A binder for this site on Immunity protein 32, a bacterial protein, has a mixed chemical problem to solve. The target presents strands whose backbones offer hydrogen bonds, next to a helix where greasy side chains sit among charged ones. Covering such a surface means displacing water from both kinds of group, which is welcome for hydrocarbon and costly for any charge left without a partner.

Target sequence: MILTVEHDEKQEKIEIFCEKEVIELFLKKLTFLVNNGGHVHLMTPSWAANELKEDKQGTNTVLINHLKVVLKPE

Starting binder, a 90-residue minibinder: GLIKMTPKELLEMMREIIKENPEKFKEIAKEAKKEEEEEYDKYFEDDDFTKVLEIEDPDGDLKMIVSKSKKGNLEITFIVSKEMLKKLKN

The two are predicted to dock like this:
């Protein structure tokens, strides 16, 4: 299943490429955050994880190896 | 198929999934709790990150920070609001 987070430096935007079934992985991570607070991580195999893949989908983008989701402080 | 979306579009899609199927969200929450034993300390990296890009949704629900280390590693941080997370909890 594909999930990549990629940065288009020229257009200054973030693109997420995924199959629809992978959205449940994001829901699991956000649910963890709701239950525990703090932050969660999604990382590529280069960062010793498997939530993100390294199969680049964009043409003029750069893969991001580490996605961190943080609860906004009050 | 493969879907291309922005981080904001992903959050909106997740909200719609939860809204239309709250019982599925409860099942996902049970599974997430069981998978708690992650090795978070193992993933700590270089502390010299420089902000490259900051994007904030006008509603304040999502803020995104792209940072780059001296070694060239890219990290993105999504900062989510409590209001957004309350919808996931219910």
């Amino acid at each position: 299943m594909i999930l990549t987070v990629e940065h288009d430096e020229k257009q200054e935007k973030i693109e997420i490429f995924c199959e629809k079934e992978v959205i449940e992985l994001f829901l699991k991570k956000l649910t963890f955050l709701v239950n525990n607070g703090g932050h969660v991580h999604l990382m590529t195999p280069s960062w010793a994880a498997n939530e993100l893949k390294e199969d680049k989908q964009g043409t003029n983008t750069v893969l991001i190896n580490h996605l961190k989701v943080v609860l906004k402080p009050e | 198929g493969l879907i291309k979306m922005t981080p904001k579009e992903l959050l909106e899609m997740m909200r719609e999934i939860i809204k239309e199927n709250p019982e599925k969200f409860k099942e996902i929450a049970k599974e997430a709790k069981k998978e708690e034993e992650e090795e978070y300390d193992k993933y700590f990296e270089d502390d010299d990150f420089t902000k490259v890009l900051e994007i904030e949704d006008p509603d304040g629900d999502l803020k995104m920070i792209v940072s780059k280390s001296k070694k060239g590693n890219l990290e993105i941080t999504f900062i989510v609001s409590k209001e957004m997370l309350k919808k996931l909890k219910n």

Every structure and binding outcome here is a computational prediction, with nothing measured. Each mutant is built on the template, meaning the best design so far. All mutations are in the binder, and target residues are always labelled as such.

## Mutant 1

Put simply, A32->Y/N73->M/F78->E is predicted to leave the binder sticking about as before. On strand 4, E78 gives up the phenylalanine's packing against target I16, L67 and V69, and its backbone pairing moves along as the pose shifts. Y32 gains a hydrogen bond to target K29, while M73 leaves target W47 for target H66 and K68. Gains may be offsetting losses, and the template stays.

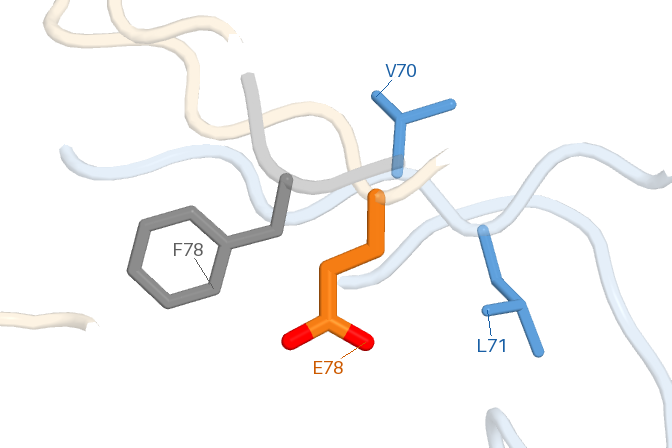
F78->E near target V70 and L71, with the old binder laid onto the new pose, the old side chain gray, the new one orange and target residues blue. Each close-up shows one of several predicted models, with close polar atoms joined by dashes; the description keeps to bonds found in a majority of the models.

## Mutant 2

Once K24->R/V80->I is introduced, the modelled interaction persists essentially unaltered. Arginine at 24, on helix 2, preserves the salt bridge to target E24. The larger I80 reaches target L33, but binder L85 loses that same contact, so the coverage may simply change hands. Neither mutation is kept.

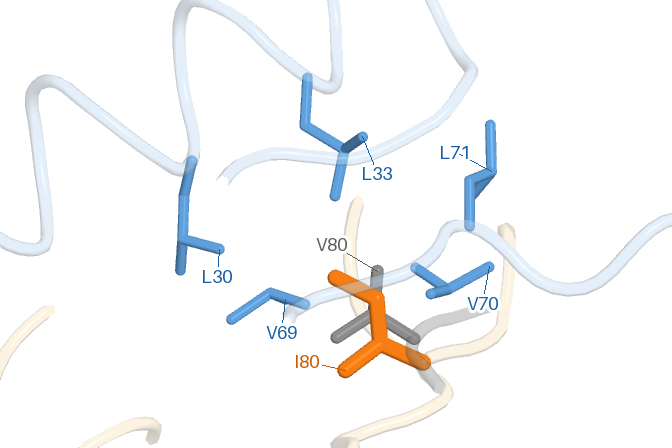
V80->I among target L30, L33, V69, V70 and L71.

## Mutant 3

Given T6->L/E75->K/S81->M, the model expects diminished binding. Loop residue 6 still only grazes the target, M81 settles against target K72, and K75 lies against target H66 as the glutamate does. These contacts show no obvious cause. One possibility is that reversing the charge at 75 is unfavorable near target H66 and K68.

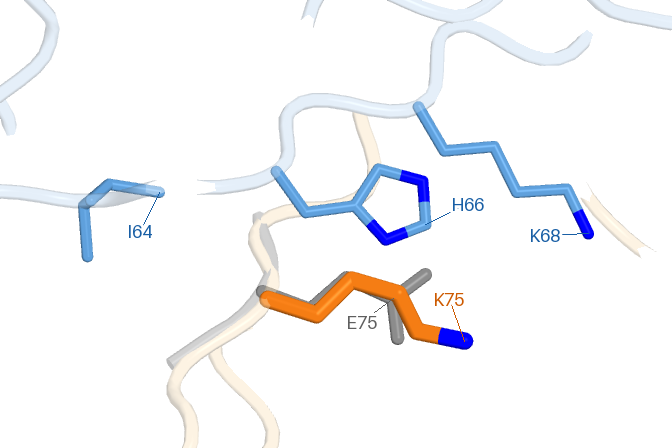
E75->K beside target I64, H66 and K68.

## Mutant 4

Against the template, E36->L/L74->D/L85->I likely loses on predicted binding. L74, on strand 4, rests on target V62 and I64. Aspartate gains a hydrogen bond to target H7, but drops the valine contact and brings a negative charge close to target E9, probably a poor trade. On helix 3, I85 loses target L33 and L71, while residue 36 stays against target F32.

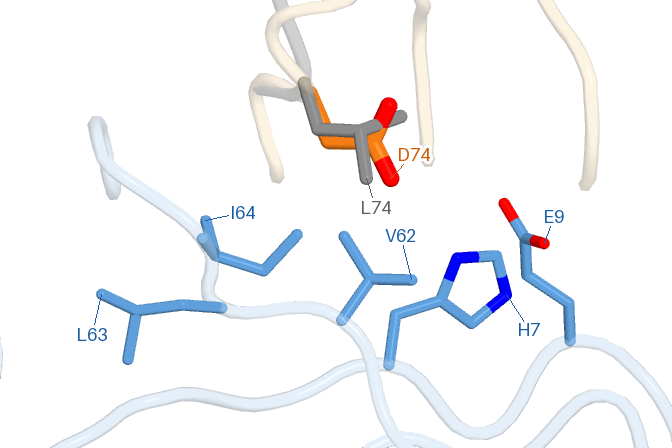
L74->D with target H7, E9, V62, L63 and I64.

## Mutant 5

Of the template and the I17->Y/K89->L mutant, the better predicted binder is the mutant, by a wide margin. On helix 1, I17 hardly reaches the target, whereas tyrosine lies across target I23, E24 and L27 and hydrogen bonds to that glutamate. On helix 3, K89 meets only target V34, while leucine also covers target L30 and T31.

Both mutations plausibly help by burying more of the target helix, though their shares cannot be separated. This becomes the template.

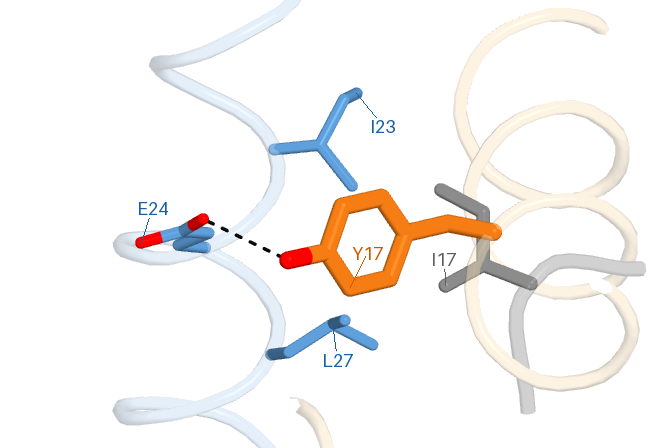
I17->Y beside target I23, E24 and L27.

## Mutant 6

In short, I18->Y/L53->H/V80->T is predicted to make the binder stick far less tightly. T80 retains the backbone hydrogen bonds but loses valine's packing with target V69 and L71, and H53, on strand 2, loses target H7. Making these hydrophobic positions more polar is a plausible cause. Y18 adds a hydrogen bond to target T31, although its bulk could also disturb helix 2, whose contacts rearrange.

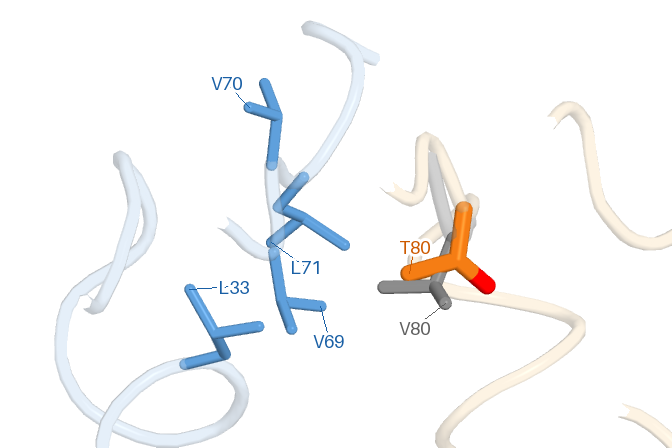
V80->T among target L33, V69, V70 and L71.

## Mutant 7

Once L2->M/K4->L/M14->W is introduced, the computed interaction weakens sharply. L4, on strand 1, cannot make lysine's salt bridge to target E15, and M2 exchanges target Q57 for target E19. On helix 1, W14 leaves target I23 and F26 for target T31 and V34. Binder Y17 also loses target I23, which suggests that the large indole upsets the fit between the helices.

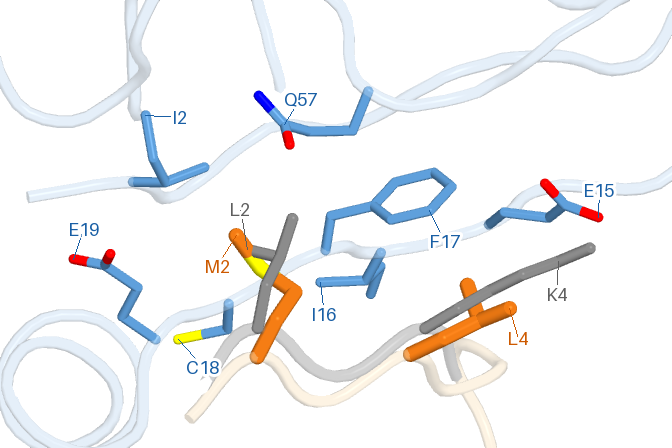
L2->M/K4->L with target I2, E15, F17, C18, E19 and Q57.

## Mutant 8

Given Y17->V/E35->D, the model expects poorer binding. Valine at 17 retains target I23 but loses target E24 and L27, along with the hydrogen bond. In the loop after helix 2, the shorter D35 gives up the salt bridge to target K28. Both side chains appear to lack the reach of those they replace.

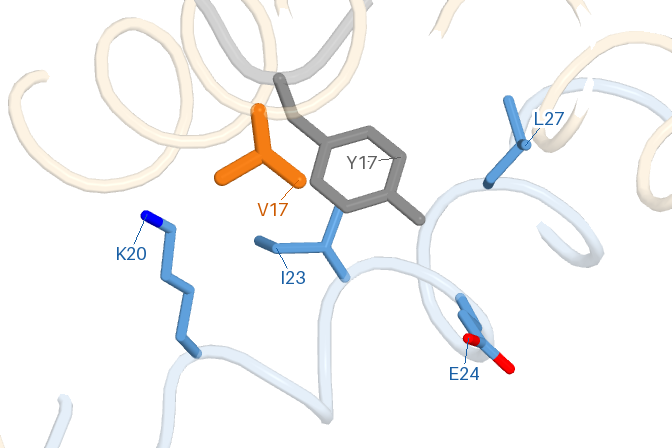
Y17->V near target K20, I23, E24 and L27.

## Mutant 9

Against the template, I76->M/T77->E/V80->I likely wins on predicted binding. All three lie on strand 4. M76 meets target I14, I64 and L67 just as isoleucine does, but its flexible chain may fit them better. E77 moves from target V70 to target K68, a suitable pairing of charges, though no salt bridge appears.

I80 keeps its backbone bonds while losing packing with target V69 and L71, so the contacts explain the gain only partly. All three mutations pass into the new template.

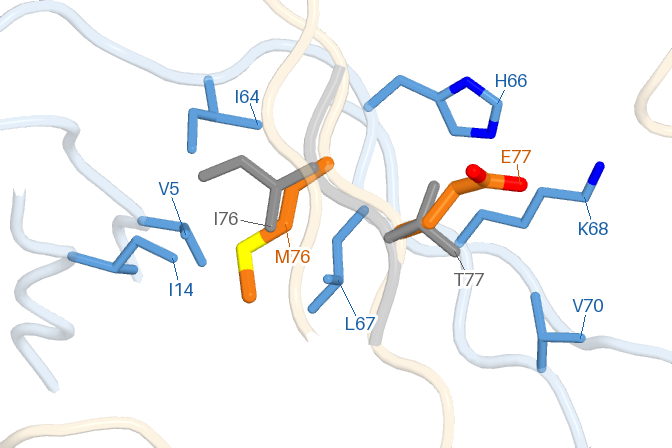
I76->M/T77->E with target I14, I64, L67, K68 and V70.

## Mutant 10

Put simply, L2->F/M76->E makes the modelled binder hold on far less tightly. F2 retains leucine's partners and adds target E19. E76 also keeps its neighbors, target I14, I64 and L67, but now presents them with a carboxylate. Stripping water from a charge in such greasy surroundings is expensive and is the likeliest cause, even though the partners are unchanged.

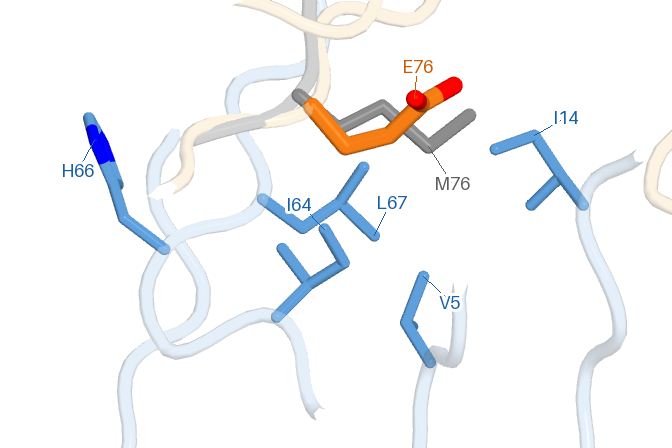
M76->E among target V5, I14, I64, H66 and L67.

## Mutant 11

With K4->R/Y40->A introduced, the predicted interaction stays much the same. Arginine maintains the salt bridge to target E15 and the contact with target F17. A40 loses the tyrosine's hydrogen bonds to target K29 and E51 and its packing with target H41 and M43, so those loop contacts may be worth little. The template is unchanged.

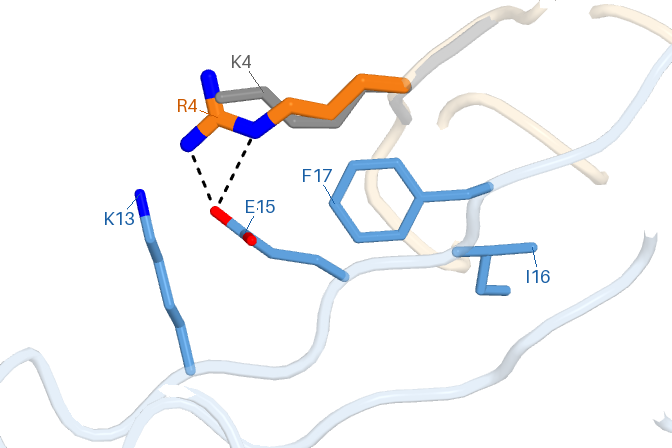
K4->R beside target K13, E15, I16 and F17.

## Mutant 12

Once K24->H/F25->W enters helix 2, the modelled interaction weakens. H24 hydrogen bonds to target E24, which the template's lysine only brushes, and W25 touches target L27 as phenylalanine does. The contacts do not account for the loss, though removing a positive charge or crowding the helix could.

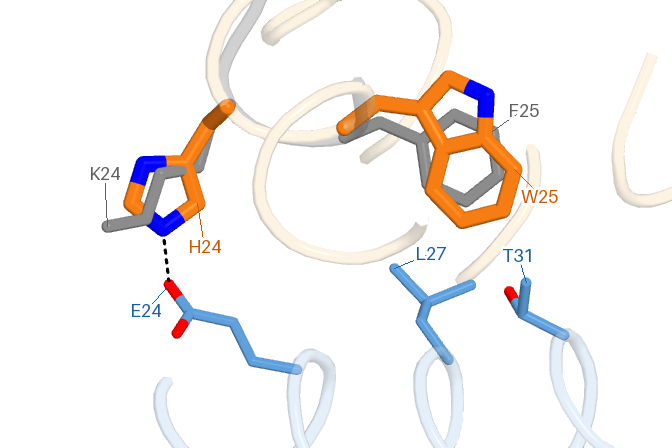
K24->H/F25->W near target E24, L27 and T31.

## Mutant 13

Given I3->M/Y40->A, the expected binding is about unaltered. M3 keeps the backbone hydrogen bond to target C18 and adds packing along target C18, E19 and K20, with no evident net benefit. Alanine again removes the contacts at 40, reinforcing the impression that this tyrosine is dispensable. Neither mutation is carried forward.

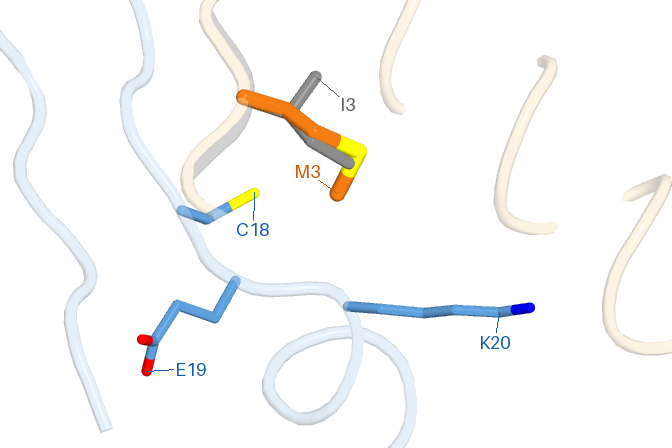
I3->M alongside target C18, E19 and K20.

## Mutant 14

Against the template, Y43->K/M76->Y likely loses on computed binding. Loop residue K43 gains contact with target W47 and A48. Y76 still sits among target I14, I64 and L67, but binder L53 and M64 both lose target I14. A rigid aromatic ring may be wedging apart a cluster that accommodates isoleucine or methionine.

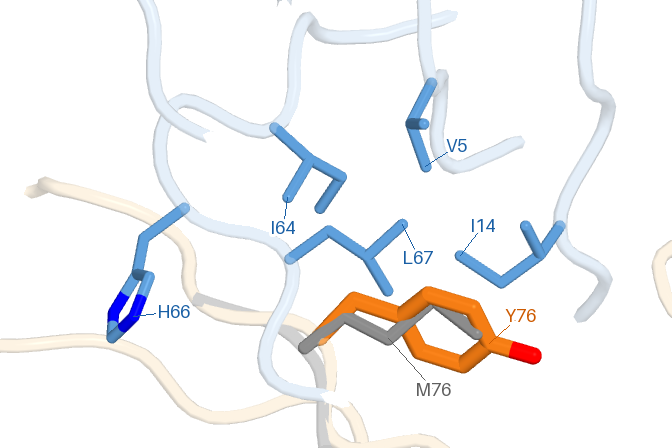
M76->Y among target V5, I14, I64, H66 and L67.

## Mutant 15

Of the template and the A29->V/F44->Y/F49->E mutant, neither is clearly the better predicted binder. V29 makes fuller contact with target T31, while Y44 and E49 largely give up the phenylalanines' hold on target W47. That tryptophan seems peripheral, unless the valine is compensating. The template stays.

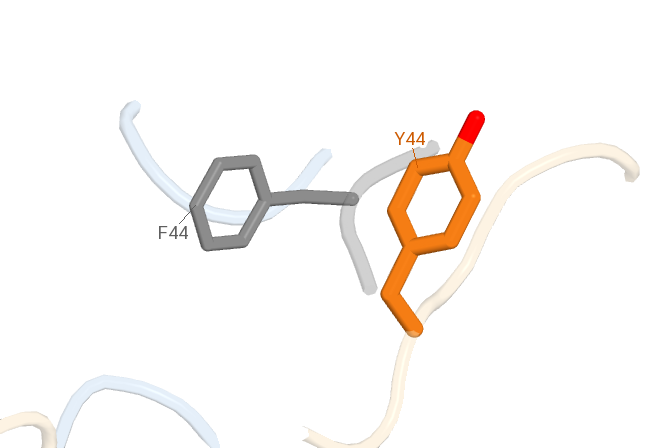
F44->Y with the old binder laid onto the new pose and no target residue near enough to draw.

## Mutant 16

In plain terms, L53->F/L74->R/L85->I is predicted to loosen the binder's grip. R74 gains a salt bridge to target E9 and further backbone bonding. However, F53 loses target K13, I85 loses target L30, and binder V66 and L89 come away from target I14 and V34, respectively. The new polar contacts apparently do not repay the disturbed packing.

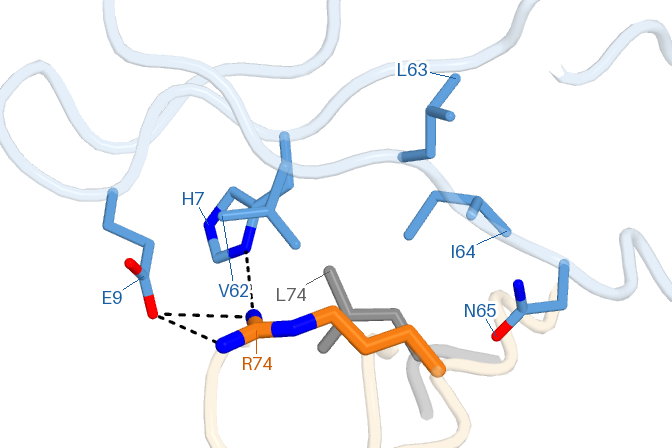
L74->R with target H7, E9, V62, L63, I64 and N65.

## Mutant 17

Once I18->V/F78->L is introduced, the computed interaction holds roughly steady. Both side chains shrink but remain hydrophobic, with V18 still on target L27 and L78 on target V69, its backbone pairing intact. Binder Y17 loses its hydrogen bond to target E24, a hint that this bond is optional. The mutations are not retained.

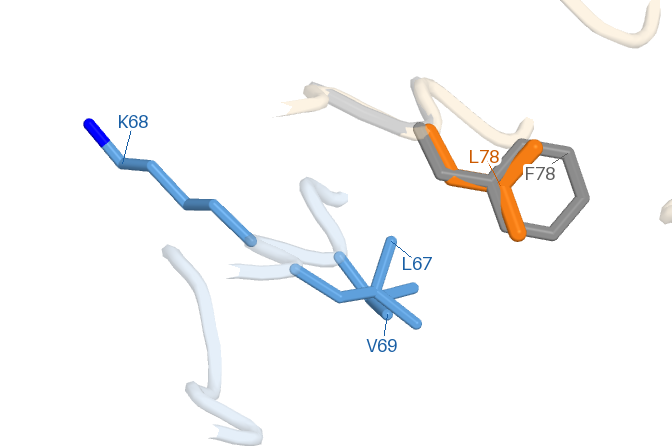
F78->L beside target L67, K68 and V69.

## Mutant 18

Given L53->V/E75->A/I79->L, the model expects reduced binding. L53 spans target H7, E12, K13 and I14, whereas valine reaches only the glutamate. A75 loses the hydrogen bond to target H66, and L79 loses target V70. Each thins the contact with the target's strands, so any of them could contribute.

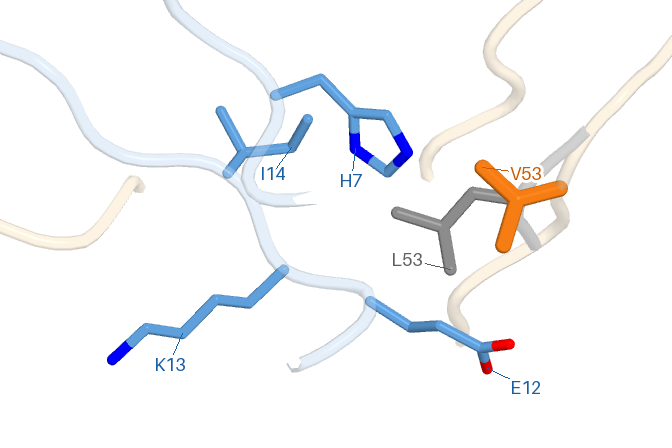
L53->V near target H7, E12, K13 and I14.

## Mutant 19

Against the template, Y17->F/F49->Y/E75->D likely ties on predicted binding. F17 covers target I23, E24 and L27 without a hydrogen bond, suggesting that the ring matters more than the hydroxyl. D75 preserves both the negative charge and the hydrogen bond to target H66, while Y49 only skims target W47. The template stands.

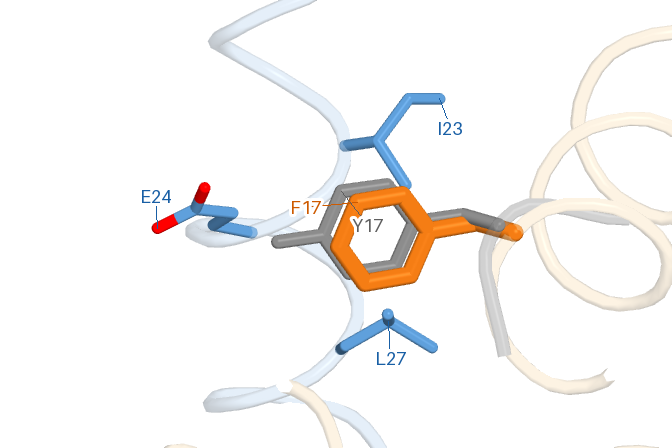
Y17->F beside target I23, E24 and L27.

## The resulting design and what the target wants

The best design overall is mutant 9, which carries I17->Y/I76->M/T77->E/V80->I/K89->L. It has a confidently modelled interface and is predicted to bind far better than the starting binder.

Final sequence: GLIKMTPKELLEMMREYIKENPEKFKEIAKEAKKEEEEEYDKYFEDDDFTKVLEIEDPDGDLKMIVSKSKKGNLEMEFIISKEMLKKLLN

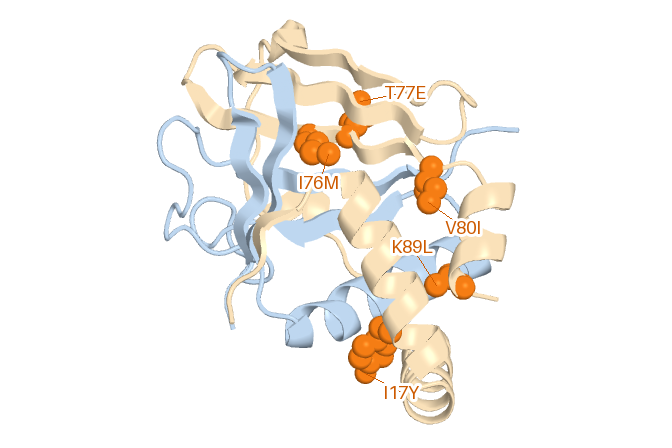
The whole final complex, with the target pale blue, the binder pale orange and side chains that differ from the start as orange spheres.

Because the mutations come in groups, preferences at single positions are inferences. The predictions favor broad hydrophobic coverage of the target helix, particularly target I23, L27, L30 and V34. On the binder, that means an aromatic ring at 17, methionine at 14, and leucines at 85 and 89.

Along the target's strands, they favor backbone pairing through binder strands 1 and 4, supported by aliphatic side chains: methionine or isoleucine at 76, leucines at 53 and 74, and valine or isoleucine at 80. The polar features that look worth keeping are a positive residue at 4, facing target E15, and an acidic one at 75, facing target H66. Binder positions 40, 44, 49 and 78 appear more forgiving.

The predictions argue against a charge or a bulky ring at 76, polar replacements at 53, 74 and 80, and tryptophan at 14 or 25. They also favor preserving well-fitted hydrophobic packing over adding a hydrogen bond or salt bridge at its expense.